Mutating a nanobody against an archaeal ACT domain

A phenylalanine on one of the target's strands marks this site, with small and aliphatic side chains around it and charged ones farther out. The target is an ACT domain-containing protein from Candidatus Micrarchaeota, possibly just one domain of it. All structures and binding effects here come from computation, and none is measured.

Target: MKELTIFAEDRVGLLAKISNKLSEKKININYISAESIGGTAVIHLVVKDAEKVKRVLEEAGFLTAVSDVLVLKLTDRPGEMGTVAAILAFKGVNIRSVYSLEKKGKGGIFAFKVDDIKKAKEAVRSYVYTGMD

Starting nanobody: QVKLEESGGGSVQAGGSLRLSCAASGHTSSLSPMGWFRQVPGKEREGVARILRGGGSTWYADSVRDRFTISQDNAKNTVYLQMNSLKLEDTAIYYCTLIPFDPDTGRVRPNVWGQGTQVTVSS

A model of the two together, with the target as the first chain:
Amino acid sequence: MKELTIFAEDRVGLLAKISNKLSEKKININYISAESIGGTAVIHLVVKDAEKVKRVLEEAGFLTAVSDVLVLKLTDRPGEMGTVAAILAFKGVNIRSVYSLEKKGKGGIFAFKVDDIKKAKEAVRSYVYTGMD
Amino acid sequence: QVKLEESGGGSVQAGGSLRLSCAASGHTSSLSPMGWFRQVPGKEREGVARILRGGGSTWYADSVRDRFTISQDNAKNTVYLQMNSLKLEDTAIYYCTLIPFDPDTGRVRPNVWGQGTQVTVSS
């Protein structure tokens, strides 16, 4: 999974327009968030096929960039989120946000937005979701 | 800190052309959107055109589509706005803006704004 960032005019109905375009192509969105920065709407999507989704959105006239995101598989064991957070803190990696992408039993697949994704991947490699399970 | 320096504004008769330039200096992310807003005194700023640097994607407001062209010179960290077939309604202060974006982490930071440049279209 990768993150897409869309830069658009901050207007009423923007999310509906994006959602409708993706629905036309039967694309599932694992996560979506939106924020306004200086009169510009900034929309973050997490999807399985980022390059396909990027092409669809660009054809619809949206400025779209792809970036990496730390995707971890966590179990339902108590404290596992805290363990991952402690490992990242020990390595000096700041966590900007964490959000759920998908449930897997009582655990799940989570996105971590961090300030150093390469260092973070190395520190928590055993938790990194490969998409193979 | 990123700074934006605008140039190319001025006065022109309706139907004429102008070319605005905006150069970014300081630390910029590799794939940062740049573009233009305009403001008529007493009204809210409105988006004019945007380009995703390095990605080539562009956006235009409907009121300027097919008359204005945004382009880039990434070697100079500069974007240009070619304004053709200018109308009286295009008279405004034009502001360059850049959205700092880090493609490695997906981080977006608050916009940087230029000082503005006046464009005046007369009949």

Numbering runs sequentially along each chain, without an antibody scheme. Each candidate is made from and compared with the parent, the best design so far.

1. R50I and R107T replace two binder arginines. R50 in CDR2 forms a salt bridge with target E9, while R107 in CDR3 lies against target R96 despite their like charges. Predicted affinity decreases sharply, and no reliable pose emerges. Losing the salt bridge is a plausible cause, though the mutations are not tested separately.

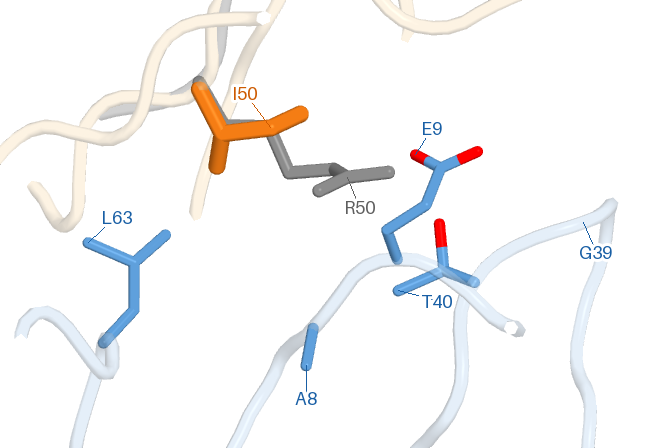
R50I overlaid on the parent's pose near target E9 and T40, with the old side chain gray, the new one orange and target residues blue. Here and below, any dashes link polar atoms that lie close in one sampled model; a bond that most other predictions lack is treated as absent in the text.

2. F101N changes the CDR3 ring that rests on target T5, F7 and A65. The candidate is a much poorer predicted binder and cannot be placed with confidence. A small polar amide probably cannot cover this largely nonpolar strand surface.

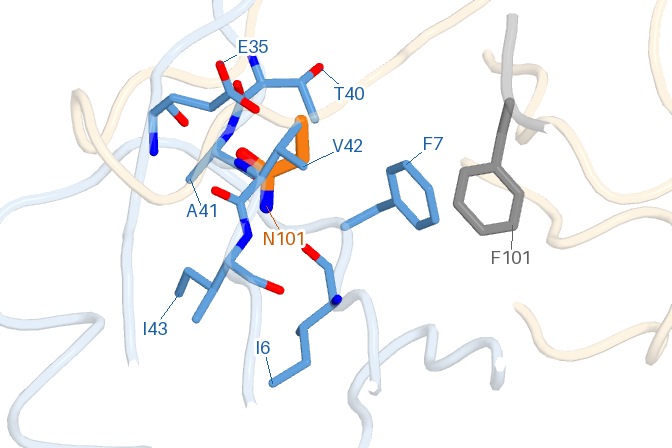
F101N overlaid on the parent's pose, with target F7, T40 and V42.

3. D104Y and T105S alter neighbours in CDR3. D104 only grazes target D68 and I117, while T105 lies against target D115 and makes a backbone hydrogen bond to R96. The modelled interface deteriorates badly, leaving no trustworthy pose. Either the added bulk and lost charge at 104 or the missing methyl at 105 could be responsible.

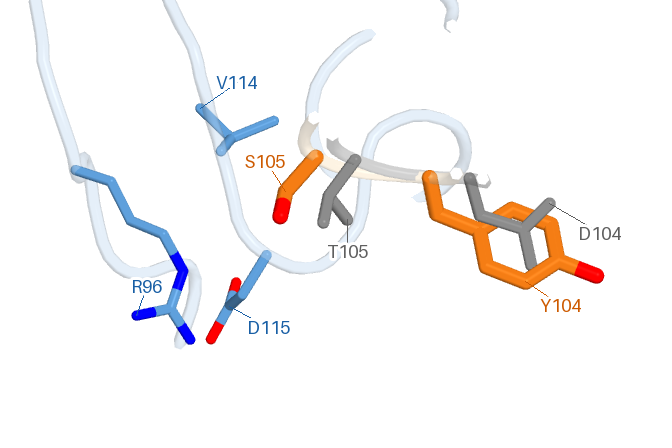
D104Y and T105S near target R96, V114 and D115.

4. L52I comes with T105N. L52 in CDR2 touches target A65, and T105 meets target R96 and D115. This pair is expected to help, and it becomes the parent. I52 reaches target F7, L63 and T64 as well as A65. N105 keeps the bond to R96 and adds one to the D115 backbone. Binder P33 also gains target L63, and binder P110 gains target I37. Broader nonpolar packing and the new hydrogen bond may both contribute.

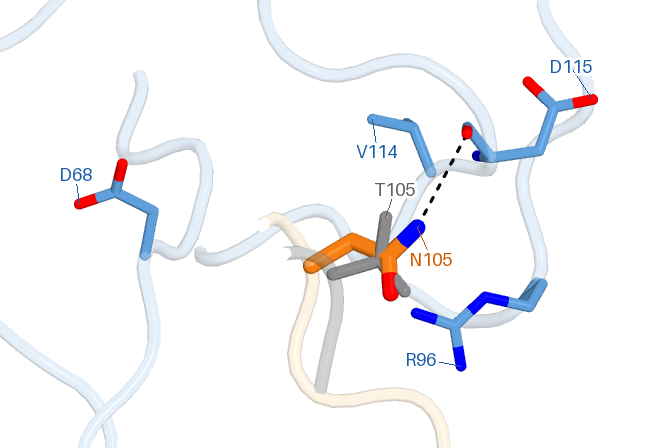
T105N among target D68, R96, V114 and D115.

5. F101H and R107K both sit in CDR3, where F101 covers target T5, F7, A65 and S67, and R107 is close to target R96. In the prediction, the candidate scores far below the parent, without a dependable pose. Histidine is smaller and more polar than phenylalanine, so this may echo F101N, but the lysine could share the blame.

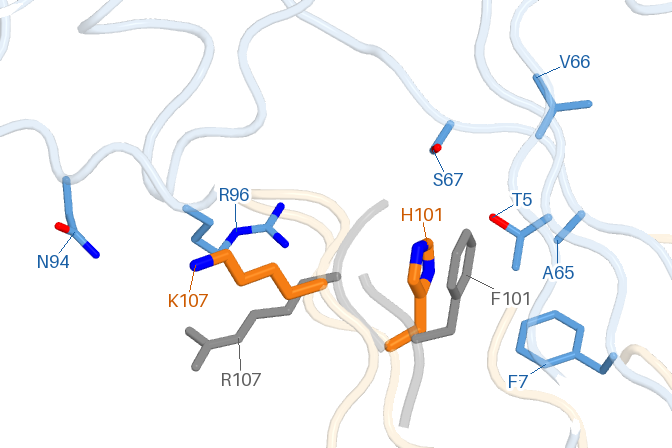
F101H and R107K overlaid on the parent's pose, with target T5, F7, A65 and R96.

6. D104Y now appears alone, replacing the aspartate that brushes target D68 and I117. Predicted affinity decreases steeply. The tyrosine merely skims those residues and target V114, while binder N105 loses its backbone bond to target R96. Position 104 may matter more for the loop's shape than for direct contact.

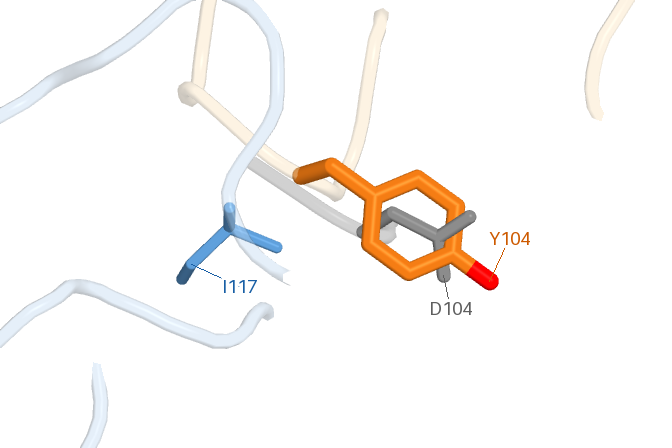
D104Y beside target I117.

7. D104I puts a branched hydrophobe in place of the same aspartate, still at the fringe of target D68 and I117. The result is a far poorer predicted binder with no convincing pose. Aspartate often stabilizes turns, a role isoleucine may be unable to fill.

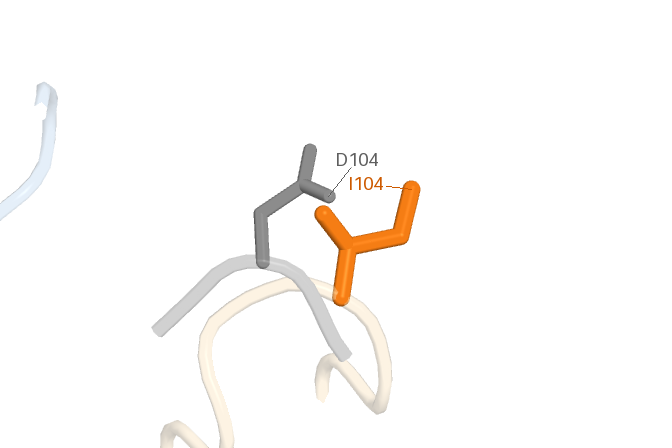
D104I, with no target residue close enough to be drawn.

8. P110E replaces a CDR3 proline that leans on target I37. The modelled interface improves, and the mutation is carried forward. E110 hardly reaches I37, and binder P33 loses target L63, so the contacts do not explain the gain.

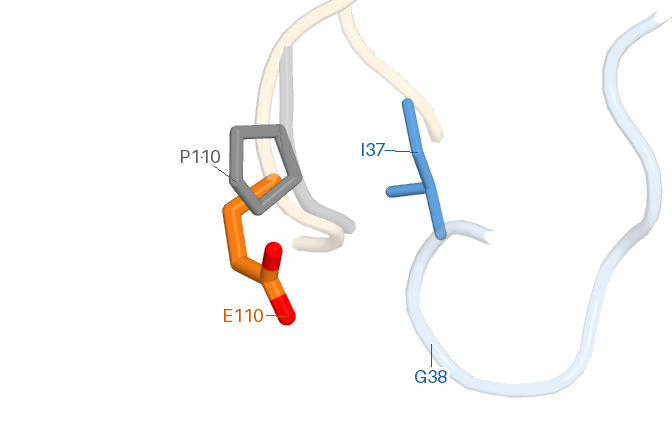
P110E next to target I37 and G38.

9. I52T is combined with N111D. I52 sits against target F7, L63 and T64, whereas N111 in CDR3 lightly touches target I37, G38 and T40. Together they are expected to hurt considerably, and the pose is uncertain. Threonine could weaken the nonpolar packing, or aspartate could put a charge where it has no partner.

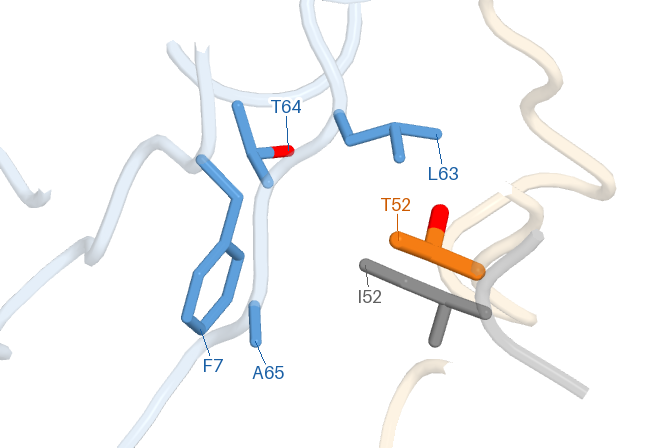
I52T overlaid on the parent's pose, with target F7, L63, T64 and A65.

10. E110L and N111D change adjacent binder residues. Both skim target I37, and N111 also skims G38 and T40. Predicted affinity decreases greatly, with no credible pose. N111D is common to this candidate and the previous one, which makes it a suspect, although it is never isolated.

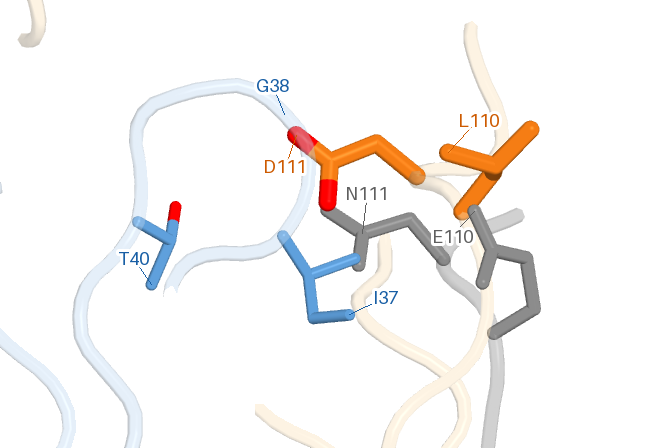
E110L and N111D near target I37, G38 and T40.

11. F101Y adds a hydroxyl to the ring lying on target T5, F7, A65 and S67. The modelled complex scores below the parent. Y101 hydrogen bonds to T5 and stays on F7, but leaves A65 and S67. Binder L31 and I52 pick up A65, and P33 regains target L63. However, binder R50 and W59 both lose target E9, and binder I99 loses target T40. Accommodating the hydroxyl seems to shift the nanobody at the expense of its salt bridge.

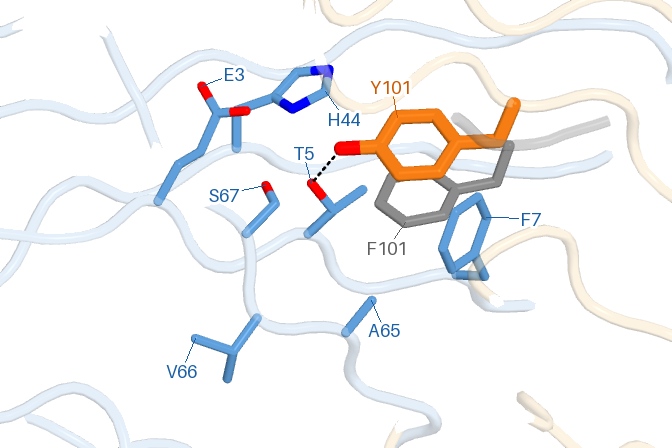
F101Y with target T5, F7, H44, A65 and S67.

12. P33L and S57P affect CDR1 and CDR2 respectively. P33 rests on target F7, and S57 hydrogen bonds to E58 in a target helix. The modelled interface deteriorates markedly. L33 still meets F7, and P57 lies against target E58 and L63 but lacks the hydrogen bond. Binder I99 comes off F7, while R50 gains a bond to target T40. Crowding at F7, the lost hydroxyl or altered loop backbones could each be at fault.

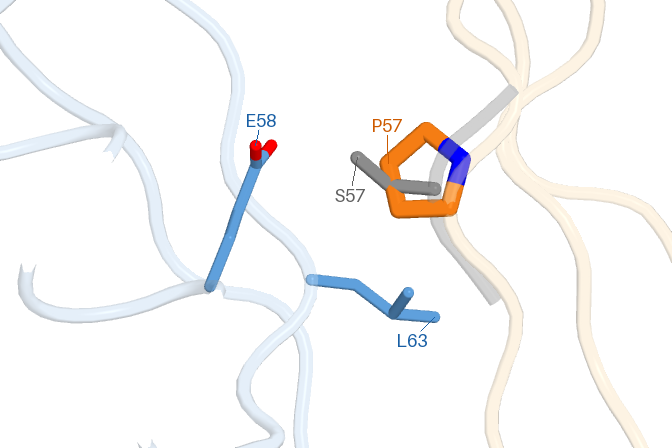
S57P beside target E58 and L63.

13. W59Y is paired with D104G. W59 in CDR2 covers target E9 and L63, and D104 remains marginally in touch with target D68 and I117. This candidate is a poorer predicted binder. Both replacements keep the same partners, so the contacts offer no clear explanation. A smaller ring or a looser CDR3 might account for it.

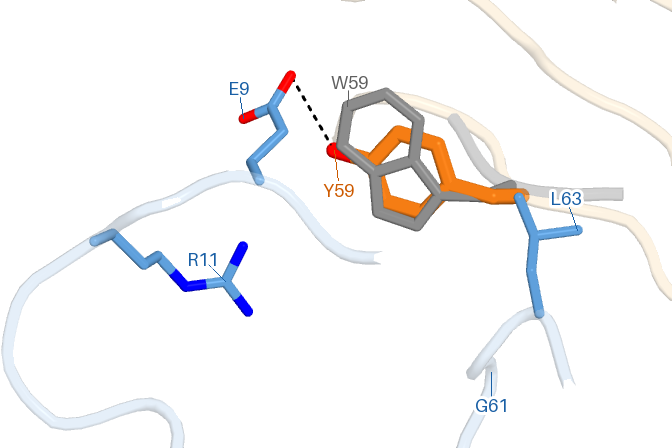
W59Y with target E9, R11, G61 and L63.

14. P33I changes only the CDR1 proline resting on target F7. Predicted affinity decreases drastically, and no pose is well supported. Taken with the P33L candidate, this suggests that proline's compactness or rigidity matters more than added hydrophobic bulk.

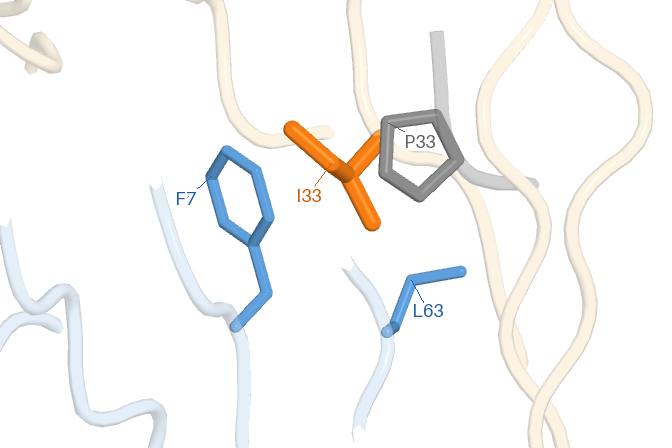
P33I near target F7 and L63.

15. N111A trims the asparagine at the edge of target I37, G38 and T40. The candidate is a better predicted binder and becomes the parent. A111 only brushes I37 and G38, but binder framework residues F37 and W113 now lie against target G39 and G38 respectively. Binder N105 loses its bond to target R96, and binder V108 leaves target F7. The smaller side chain may let the framework settle against the target's glycine loop.

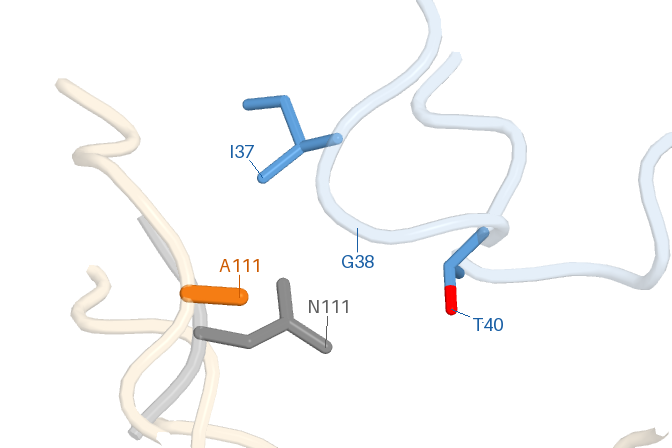
N111A beside target I37, G38 and T40.

The best design carries L52I, T105N, P110E and N111A. It is a far better predicted binder than the start, and its interface is modelled with confidence.

Final nanobody: QVKLEESGGGSVQAGGSLRLSCAASGHTSSLSPMGWFRQVPGKEREGVARIIRGGGSTWYADSVRDRFTISQDNAKNTVYLQMNSLKLEDTAIYYCTLIPFDPDNGRVREAVWGQGTQVTVSS

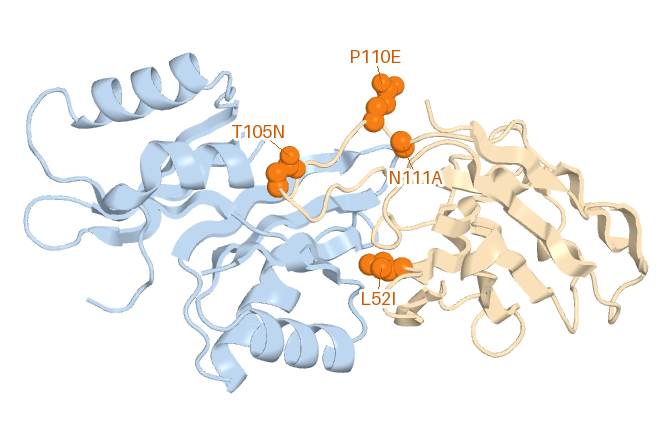
The final complex, with the target pale blue, the binder pale orange and side chains that differ from the start as orange spheres.

The predictions favor nonpolar coverage of target F7 by binder P33, I52, I99 and F101, with V108 on nearby target I37 and V42. Position 101 does best as phenylalanine, and 33 as proline. Around that core, the favored design keeps R50 paired with target E9, W59 over target E9 and L63, and N105 bonded to the target's D115 backbone. Near the target's glycine loop, the models prefer glutamate at binder 110 and a small alanine at 111.

The predictions argue against polar substitutes at 101, branched hydrophobes at 33, and large hydrophobic replacements for D104, however slight its contacts look. An aspartate at 111 is also suspect, though that evidence comes only from paired mutations.